The target is a glyoxalase from Spirosomataceae. Its binding site is a mostly helical surface where charged and polar side chains surround a few nonpolar ones.

Target sequence: MEQSPEAFQNGTLRSILKLHNDLFTSLFRNYLVKRKQGGPDGRFARITQPEQVAYIDHTIRTDQKFKNLLVGTVVGQFTTAELSAFLADEAELTRRIVGMIIDRLSSQLTLLIRADQAAE

The binder is a nanobody, which starts as: EVQLLESGGGLVQPGGSLRLSCAASGFSFEDYRMSWVRQAPGKGPEWVSGIFPYGENAYYAASVKGRFTISRDNSKNTLYLQMNSLRAEDTAVYYCARNDYSVGKGWFGPRGQGTLVTVSS

Co-folded model of the target and the binder:
Amino acid sequence: MEQSPEAFQNGTLRSILKLHNDLFTSLFRNYLVKRKQGGPDGRFARITQPEQVAYIDHTIRTDQKFKNLLVGTVVGQFTTAELSAFLADEAELTRRIVGMIIDRLSSQLTLLIRADQAAE
Amino acid sequence: EVQLLESGGGLVQPGGSLRLSCAASGFSFEDYRMSWVRQAPGKGPEWVSGIFPYGENAYYAASVKGRFTISRDNSKNTLYLQMNSLRAEDTAVYYCARNDYSVGKGWFGPRGQGTLVTVSS
């Protein structure tokens, strides 16, 4: 039976990230606030877009606690069948989860710089 | 299996324009970040521009920002690069590249054979 990391990526992982997009953007906005980098007037908003993308990539790949939170948030959305498929190729699918989260956040830079609380 | 085929290169005068195309097959094009990379004679590769699989952001090297526009048409599995206000230093072979999520270092994944752009009087 075919077990393609790409099929899992484009089916299961893409769907979870799309459905829960606001969860991941909110987690990253909160991360920025905790680091005194966030908000429309913060340092993250003032650097160039390539630097913002690089910051996201570096932060998620090197801050192990934050990386584990994000990966765990995706894994927590799995059905039992999806979890079994994930565990059968865990190292590879974890790498893909990390890369897909980075890309999704990097495609939405405007959402990452706005205030975290509801607008009034 | 992954195939990327660049076209649209040629000889153009400084200040002119060209539009490059990249036809993709063998993978789910719409699911991947795509990039243009160029390599001038005797130089290493230089990242030019990237476009994400979803969302609205495209981003550019400082050397081309404001002159080049990357776009994609997911219904045709095609990536584009509109190059305006071309300069002699833009002379290079231009490659279409797919980001590979299994690789830890960004956009170094499959790429095509390239298309030559020569900007000269």

Residues are numbered sequentially along each chain, not by an antibody scheme. All structures and binding outcomes here are computed; none is measured. Each step edits the parent, the best design so far, and is compared with it.

What follows from asparagine in place of Asp31 and lysine in place of Arg33, in the binder's CDR1 loop? Asp31 touches the target's Asn10 and forms a salt bridge with its Arg14, while Arg33 pairs with target Asp103.

Computed binding goes down, and the variant has no reliable pose. Asparagine removes one charge and lysine reshapes the other, so either salt bridge may suffer.

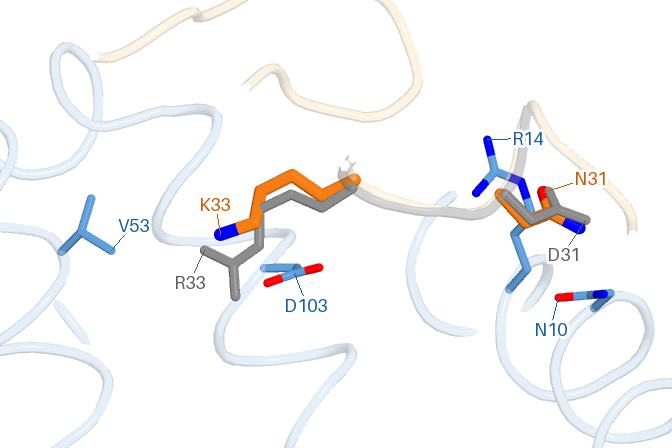
Asn31 and Lys33 are overlaid on the parent's pose near target Asn10, Arg14 and Asp103, with old side chains gray, new ones orange and target residues blue. Only one of the repeated predictions is pictured each time, with dashes for its possible hydrogen bonds; some don't hold up in repeat predictions, and the text doesn't count them.

How does the binder fare with lysine in place of Ser28, a CDR1 residue that only grazes the target's Glu6 and Asn10?

It is predicted to bind more weakly and cannot be placed with confidence. The serine's faint contacts do not explain the loss.

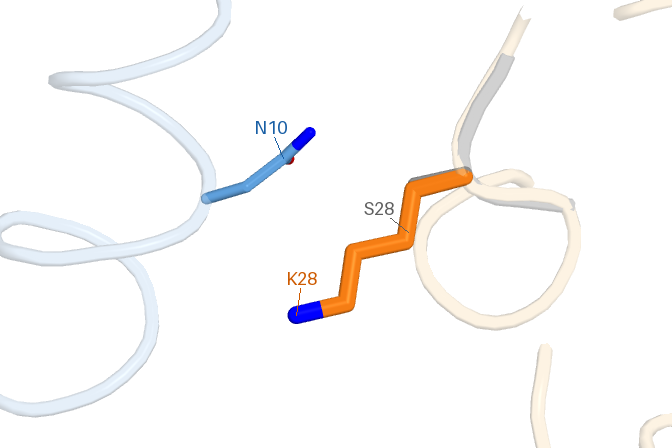
Lysine in place of Ser28 is laid onto the parent's pose beside target Asn10.

In CDR3, Tyr101 lies against the target's Gln9, Arg96, Gly99, Met100 and Asp103, hydrogen-bonding to the last. What does glutamate in place of Tyr101 do?

Predicted binding is reduced, with no dependable pose. The edit probably costs a broad packing surface while bringing a negative charge close to target Asp103.

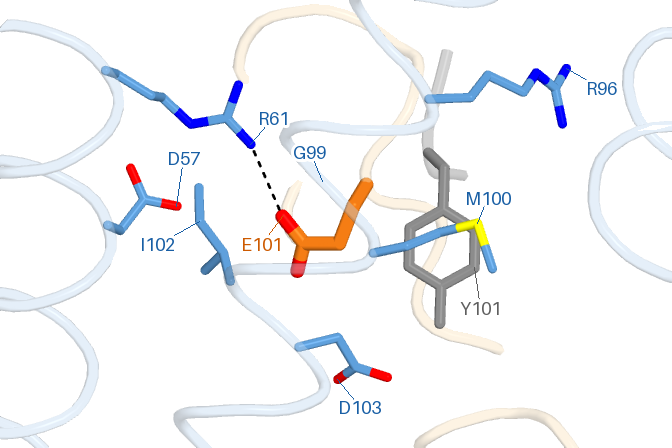
Glutamate in place of Tyr101 appears with target Arg96, Gly99, Met100 and Asp103.

What about serine in place of Tyr54, whose ring in CDR2 rests on the target's Arg14 and Arg104?

Predicted binding is weaker, and the binder's placement is uncertain. Aromatic rings pack well against arginine, and serine is likely too short to substitute.

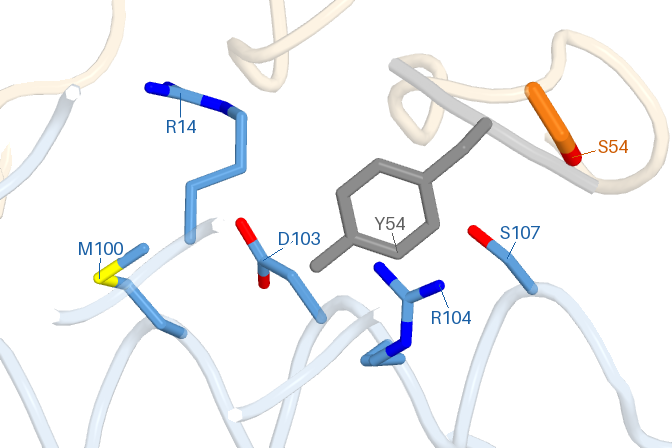
Serine in place of Tyr54 is shown with target Arg14, Met100 and Arg104.

The binder's Asp31 and Arg33 pair with the target's Arg14 and Asp103, respectively. What happens with leucine in place of each?

Computed binding goes down, and no clear pose emerges. Leucine cannot form a salt bridge, so the target's charges are presumably left without partners, though the two edits cannot be judged separately.

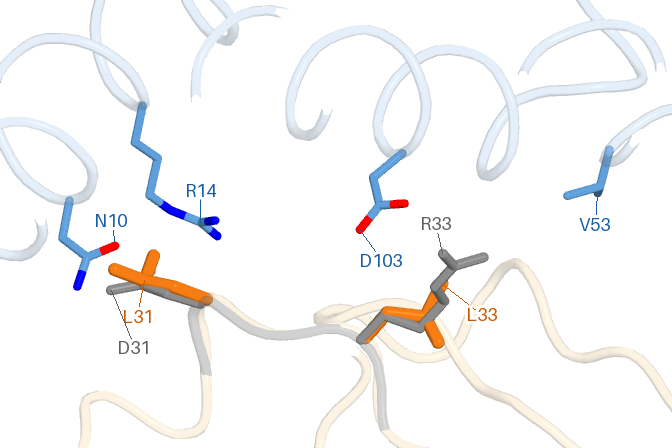
Leu31 and Leu33 are overlaid on the parent's pose near target Asn10, Arg14 and Asp103.

Pro53 in CDR2 makes only glancing contact with target Asp103. What comes of glutamine in place of Pro53?

The variant is predicted to bind more weakly, with its position unresolved. Proline may help shape the loop, or there may be little room for a longer side chain.

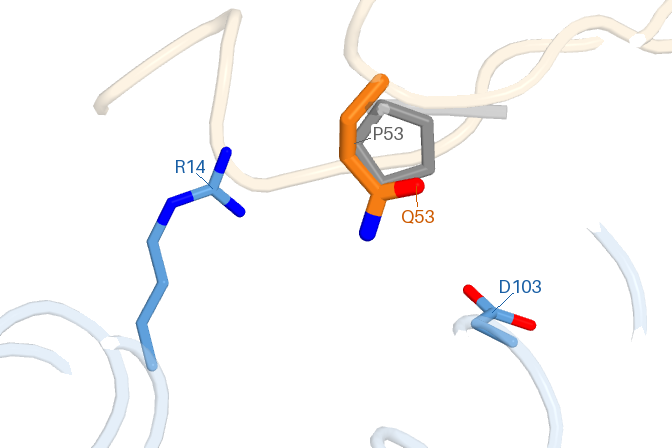
Glutamine in place of Pro53 is laid onto the parent's pose near target Arg14 and Asp103.

What is the effect of phenylalanine in place of Tyr54, which removes the hydroxyl from the ring lying on target Arg14 and Arg104?

Predicted binding is essentially unchanged, and the parent stays. The new ring only brushes the two arginines, and binder Tyr32 loses its hydrogen bond to target Gln9. Set beside the serine result, this suggests that the ring matters more than the hydroxyl.

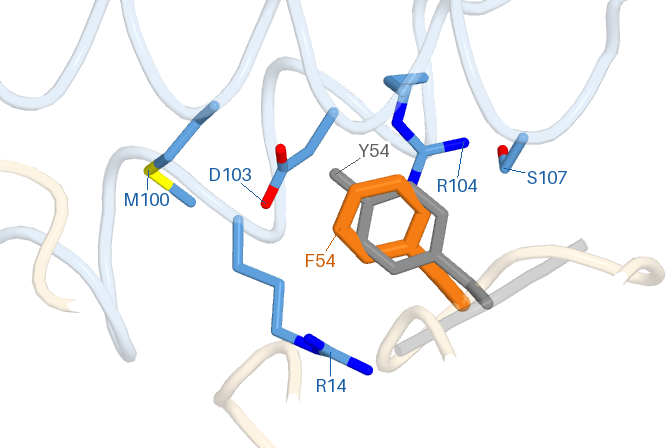
Phenylalanine in place of Tyr54 is drawn with target Arg14, Met100 and Arg104.

How does tryptophan in place of Pro53 fare, where the proline just reaches target Asp103?

Predicted binding is reduced, and the complex has no trustworthy pose. As with glutamine, crowding or an altered loop is plausible. The starting design remains the parent.

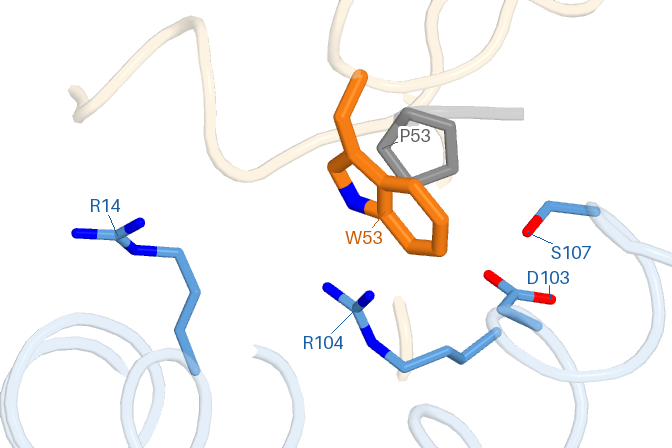
Tryptophan in place of Pro53 appears with target Arg14, Asp103, Arg104 and Ser107.

Gly55 in CDR2 has no lasting contact with the target. What does asparagine in place of Gly55 do?

Computed binding goes up sharply, and this variant becomes the parent. Asn55 hydrogen-bonds to the backbone of target Ser107. Elsewhere, the binder's framework residue Trp47 comes to rest on target Pro50, while binder Asn57 stops packing against target Ser107. The short amide likely anchors the loop through a bond that glycine, lacking a side chain, cannot offer.

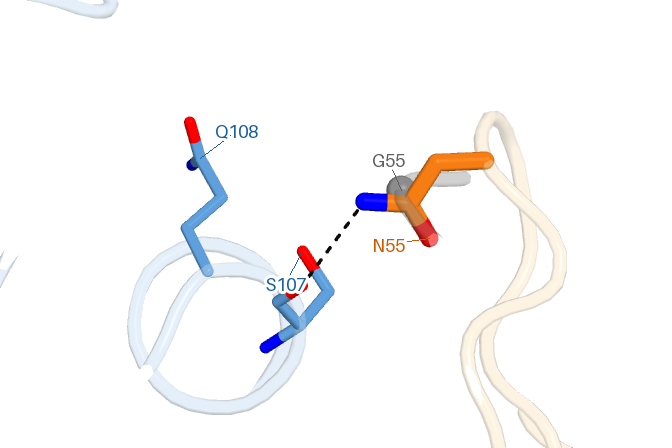
Asparagine in place of Gly55 is shown beside target Ser107 and Gln108.

What follows from tyrosine in place of Phe52, the CDR2 ring that covers the target's Asp103, Ser106 and Ser107?

Predicted binding is much weaker. Tyrosine touches the same residues, but binder Trp47 loses target Pro50, and binder Tyr59 loses target Pro50 and Val53. Accommodating the hydroxyl may tilt the binder away from that neighboring nonpolar patch.

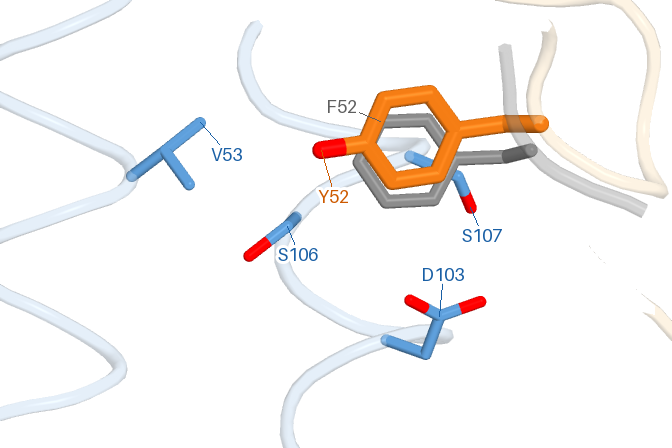
Tyrosine in place of Phe52 is drawn with target Val53, Asp103, Ser106 and Ser107.

What happens with alanine in place of both Pro53 and Gly104? The proline grazes target Asp103, and the glycine, in CDR3, hydrogen-bonds through its backbone to target Arg61.

The variant is predicted to bind more tightly, and both edits carry forward. Ala53 has no persistent contact, while Ala104 packs against target Arg61, which now bonds to the backbone of binder Val103. Binder Tyr101 loses its hydrogen bond to target Asp103. The added packing may help, and alanine may fit position 53 where larger residues do not, but neither edit is tested alone.

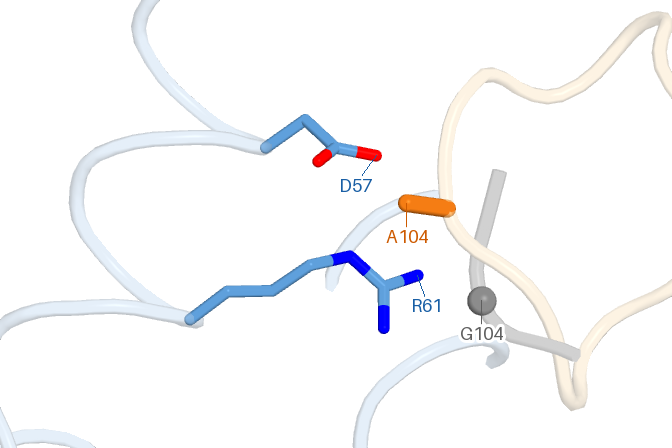
Alanine in place of Gly104 appears with target Asp57 and Arg61.

In this parent, Phe52 still sits on the target's Asp103, Ser106 and Ser107. How does tyrosine in place of Phe52 fare here?

Computed binding falls steeply, although the ring keeps its partners. Binder Tyr32 gains a hydrogen bond and packing with target Asn10, and binder Arg98 gains a salt bridge to target Glu6. However, the binder's Trp47 and Tyr59 leave target Pro50, and Tyr59 also leaves target Gln49. Losing this patch both times suggests that it outweighs the new polar contacts.

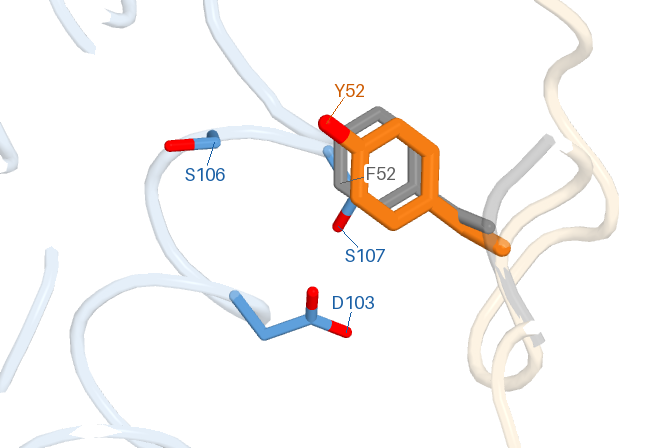
Tyrosine in place of Phe52 is shown with target Asp103, Ser106 and Ser107.

What comes of tryptophan in place of Tyr54 together with glycine in place of Lys105? The tyrosine now leans only on target Arg104, and the lysine, in CDR3, has no regular partner.

Predicted binding is improved, and both edits join the parent. Trp54 spreads across the target's Arg14, Leu17, Lys18, Met100, Asp103, Arg104 and Ser107, and hydrogen-bonds to Asp103. The Gly105 backbone bonds to target Asp57, while binder Asp31 loses its packing against target Arg14. The larger ring plausibly fills a hollow lined by nonpolar groups and the stems of charged side chains, and glycine may let CDR3 bend closer. Either or both could account for the gain.

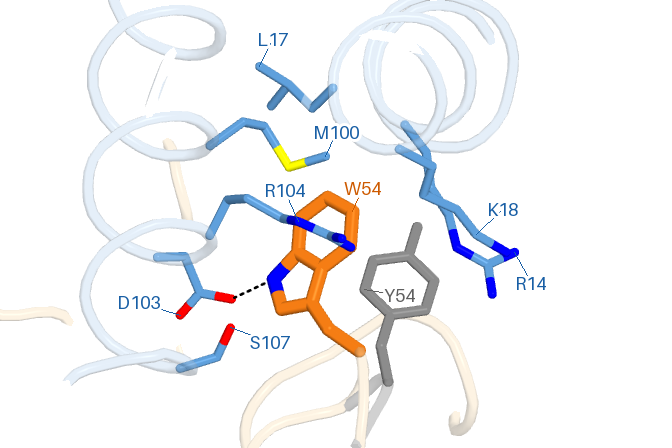
Tryptophan in place of Tyr54 is drawn among target Arg14, Leu17, Lys18, Met100, Asp103 and Arg104.

Binder Arg33 pairs with target Asp103, and Tyr59 in CDR2 lies over the target's Gln49, Pro50 and Val53. What do histidine in place of Arg33 and valine in place of Tyr59 do?

Predicted binding is greatly reduced, leaving no convincing pose. Histidine is shorter than arginine and mostly neutral, and valine lacks tyrosine's reach, so two separate footholds may be lost together.

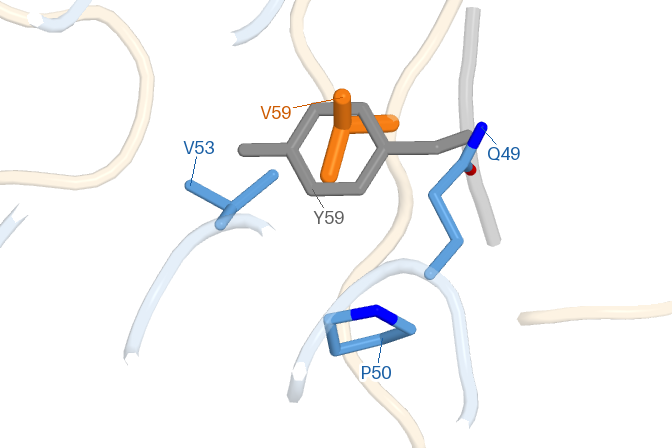
Valine in place of Tyr59 appears with target Gln49, Pro50 and Val53.

What about glutamine in place of Arg33 with tyrosine in place of Trp54? Both old residues bond to target Asp103, and the tryptophan also covers the area around target Leu17 and Met100.

This variant is predicted to bind far more weakly, and its pose shifts. Gln33 hydrogen-bonds to target Asp103 and Ser106. Tyr54 moves onto target Gln9, Gly99 and Met100, and its backbone bonds to target Arg14 and Asp103. The backbone of binder Ala53 also bonds to that aspartate, but binder Asp31 loses its packing with target Asn10, and binder Tyr32 its bond to target Gln9. The new bonds apparently cannot repay the combined loss of a salt bridge and the larger ring.

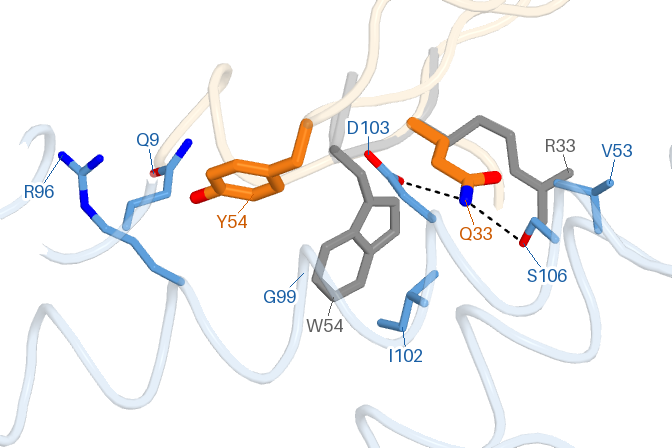
Gln33 and Tyr54 are shown near target Gln9, Gly99, Asp103 and Ser106, with the parent laid onto the variant's pose.

How does tyrosine in place of Trp54 fare alongside alanine in place of Ser102? The tryptophan spans the target surface between Arg14 and Arg104, and the serine, in CDR3, rests against target Arg96.

Computed binding goes down. Tyr54 packs only against target Asp103 and Arg104, and Ala102 skims target Glu92, Arg95 and Arg96, although binder Asp31 regains its packing with target Arg14. The smaller ring is a likely cause, but losing the serine hydroxyl may contribute.

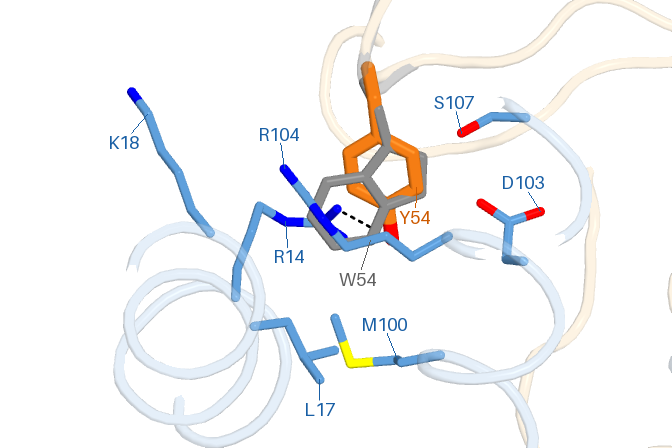
Tyrosine in place of Trp54 is drawn among target Arg14, Leu17, Met100, Asp103 and Arg104.

Binder Asn55 hydrogen-bonds to the backbone of target Ser107. What is the effect of histidine in place of Asn55?

Predicted binding is much weaker. His55 lies against target Gln108 without making the backbone bond, and binder Trp54 loses target Ser107, though binder Asp31 again packs against target Arg14. Since glycine and histidine both fall well short of asparagine, the amide's reach and geometry probably matter.

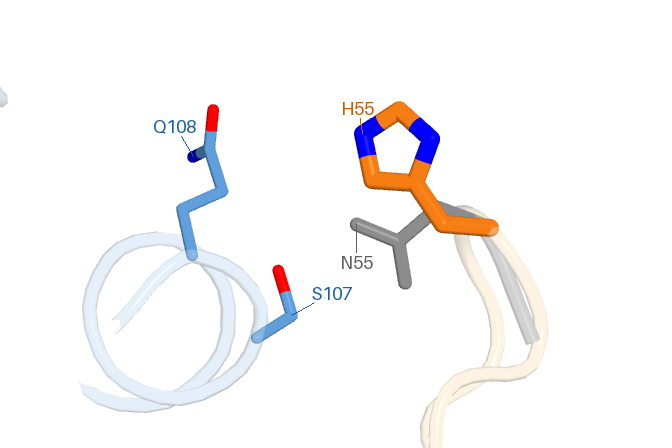
Histidine in place of Asn55 appears beside target Ser107 and Gln108.

The best design overall carries Ala53, Trp54, Asn55, Ala104 and Gly105. It is predicted to bind far more tightly than the start, and its interface is modelled with confidence.

Final sequence: EVQLLESGGGLVQPGGSLRLSCAASGFSFEDYRMSWVRQAPGKGPEWVSGIFAWNENAYYAASVKGRFTISRDNSKNTLYLQMNSLRAEDTAVYYCARNDYSVAGGWFGPRGQGTLVTVSS

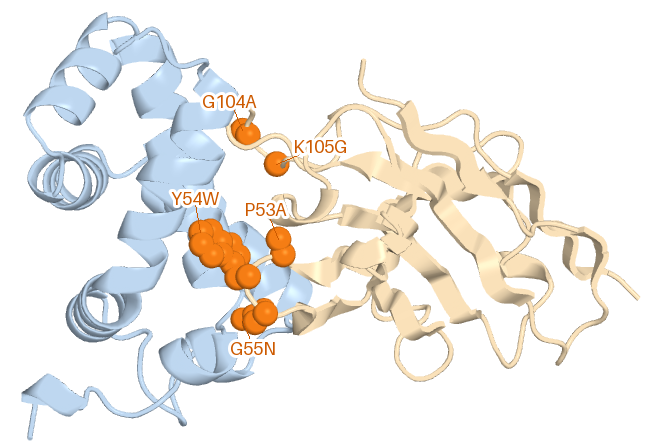
The whole final complex shows the target in pale blue and the binder in pale orange, with side chains that differ from the start as orange spheres.

The predictions favor a binder that surrounds the target's Asp103 with aromatic rings and supplies an opposite charge. On the binder, that means phenylalanine at 52, tyrosine at 101, arginine at 33 and a large ring at 54, where tryptophan makes the broadest contact. Asparagine at 55, bonded to the backbone of target Ser107, is the clearest single gain.

Around this core, the favored design pairs binder Asp31 with target Arg14 and keeps binder Trp47 and Tyr59 on the patch around target Pro50. It has small residues at binder positions 53, 104 and 105, the latter two meeting target Arg61 and Asp57. Support for these small residues, for Trp54 and Tyr59, and for the charged pair at 31 and 33 rests on combined edits and is less certain for each alone.

The predictions disfavor a hydroxyl on the binder's ring at 52, long or bulky side chains at 53, serine at 54, glycine or histidine at 55, glutamate at 101, lysine at 28, and combinations that give up the CDR1 salt bridges.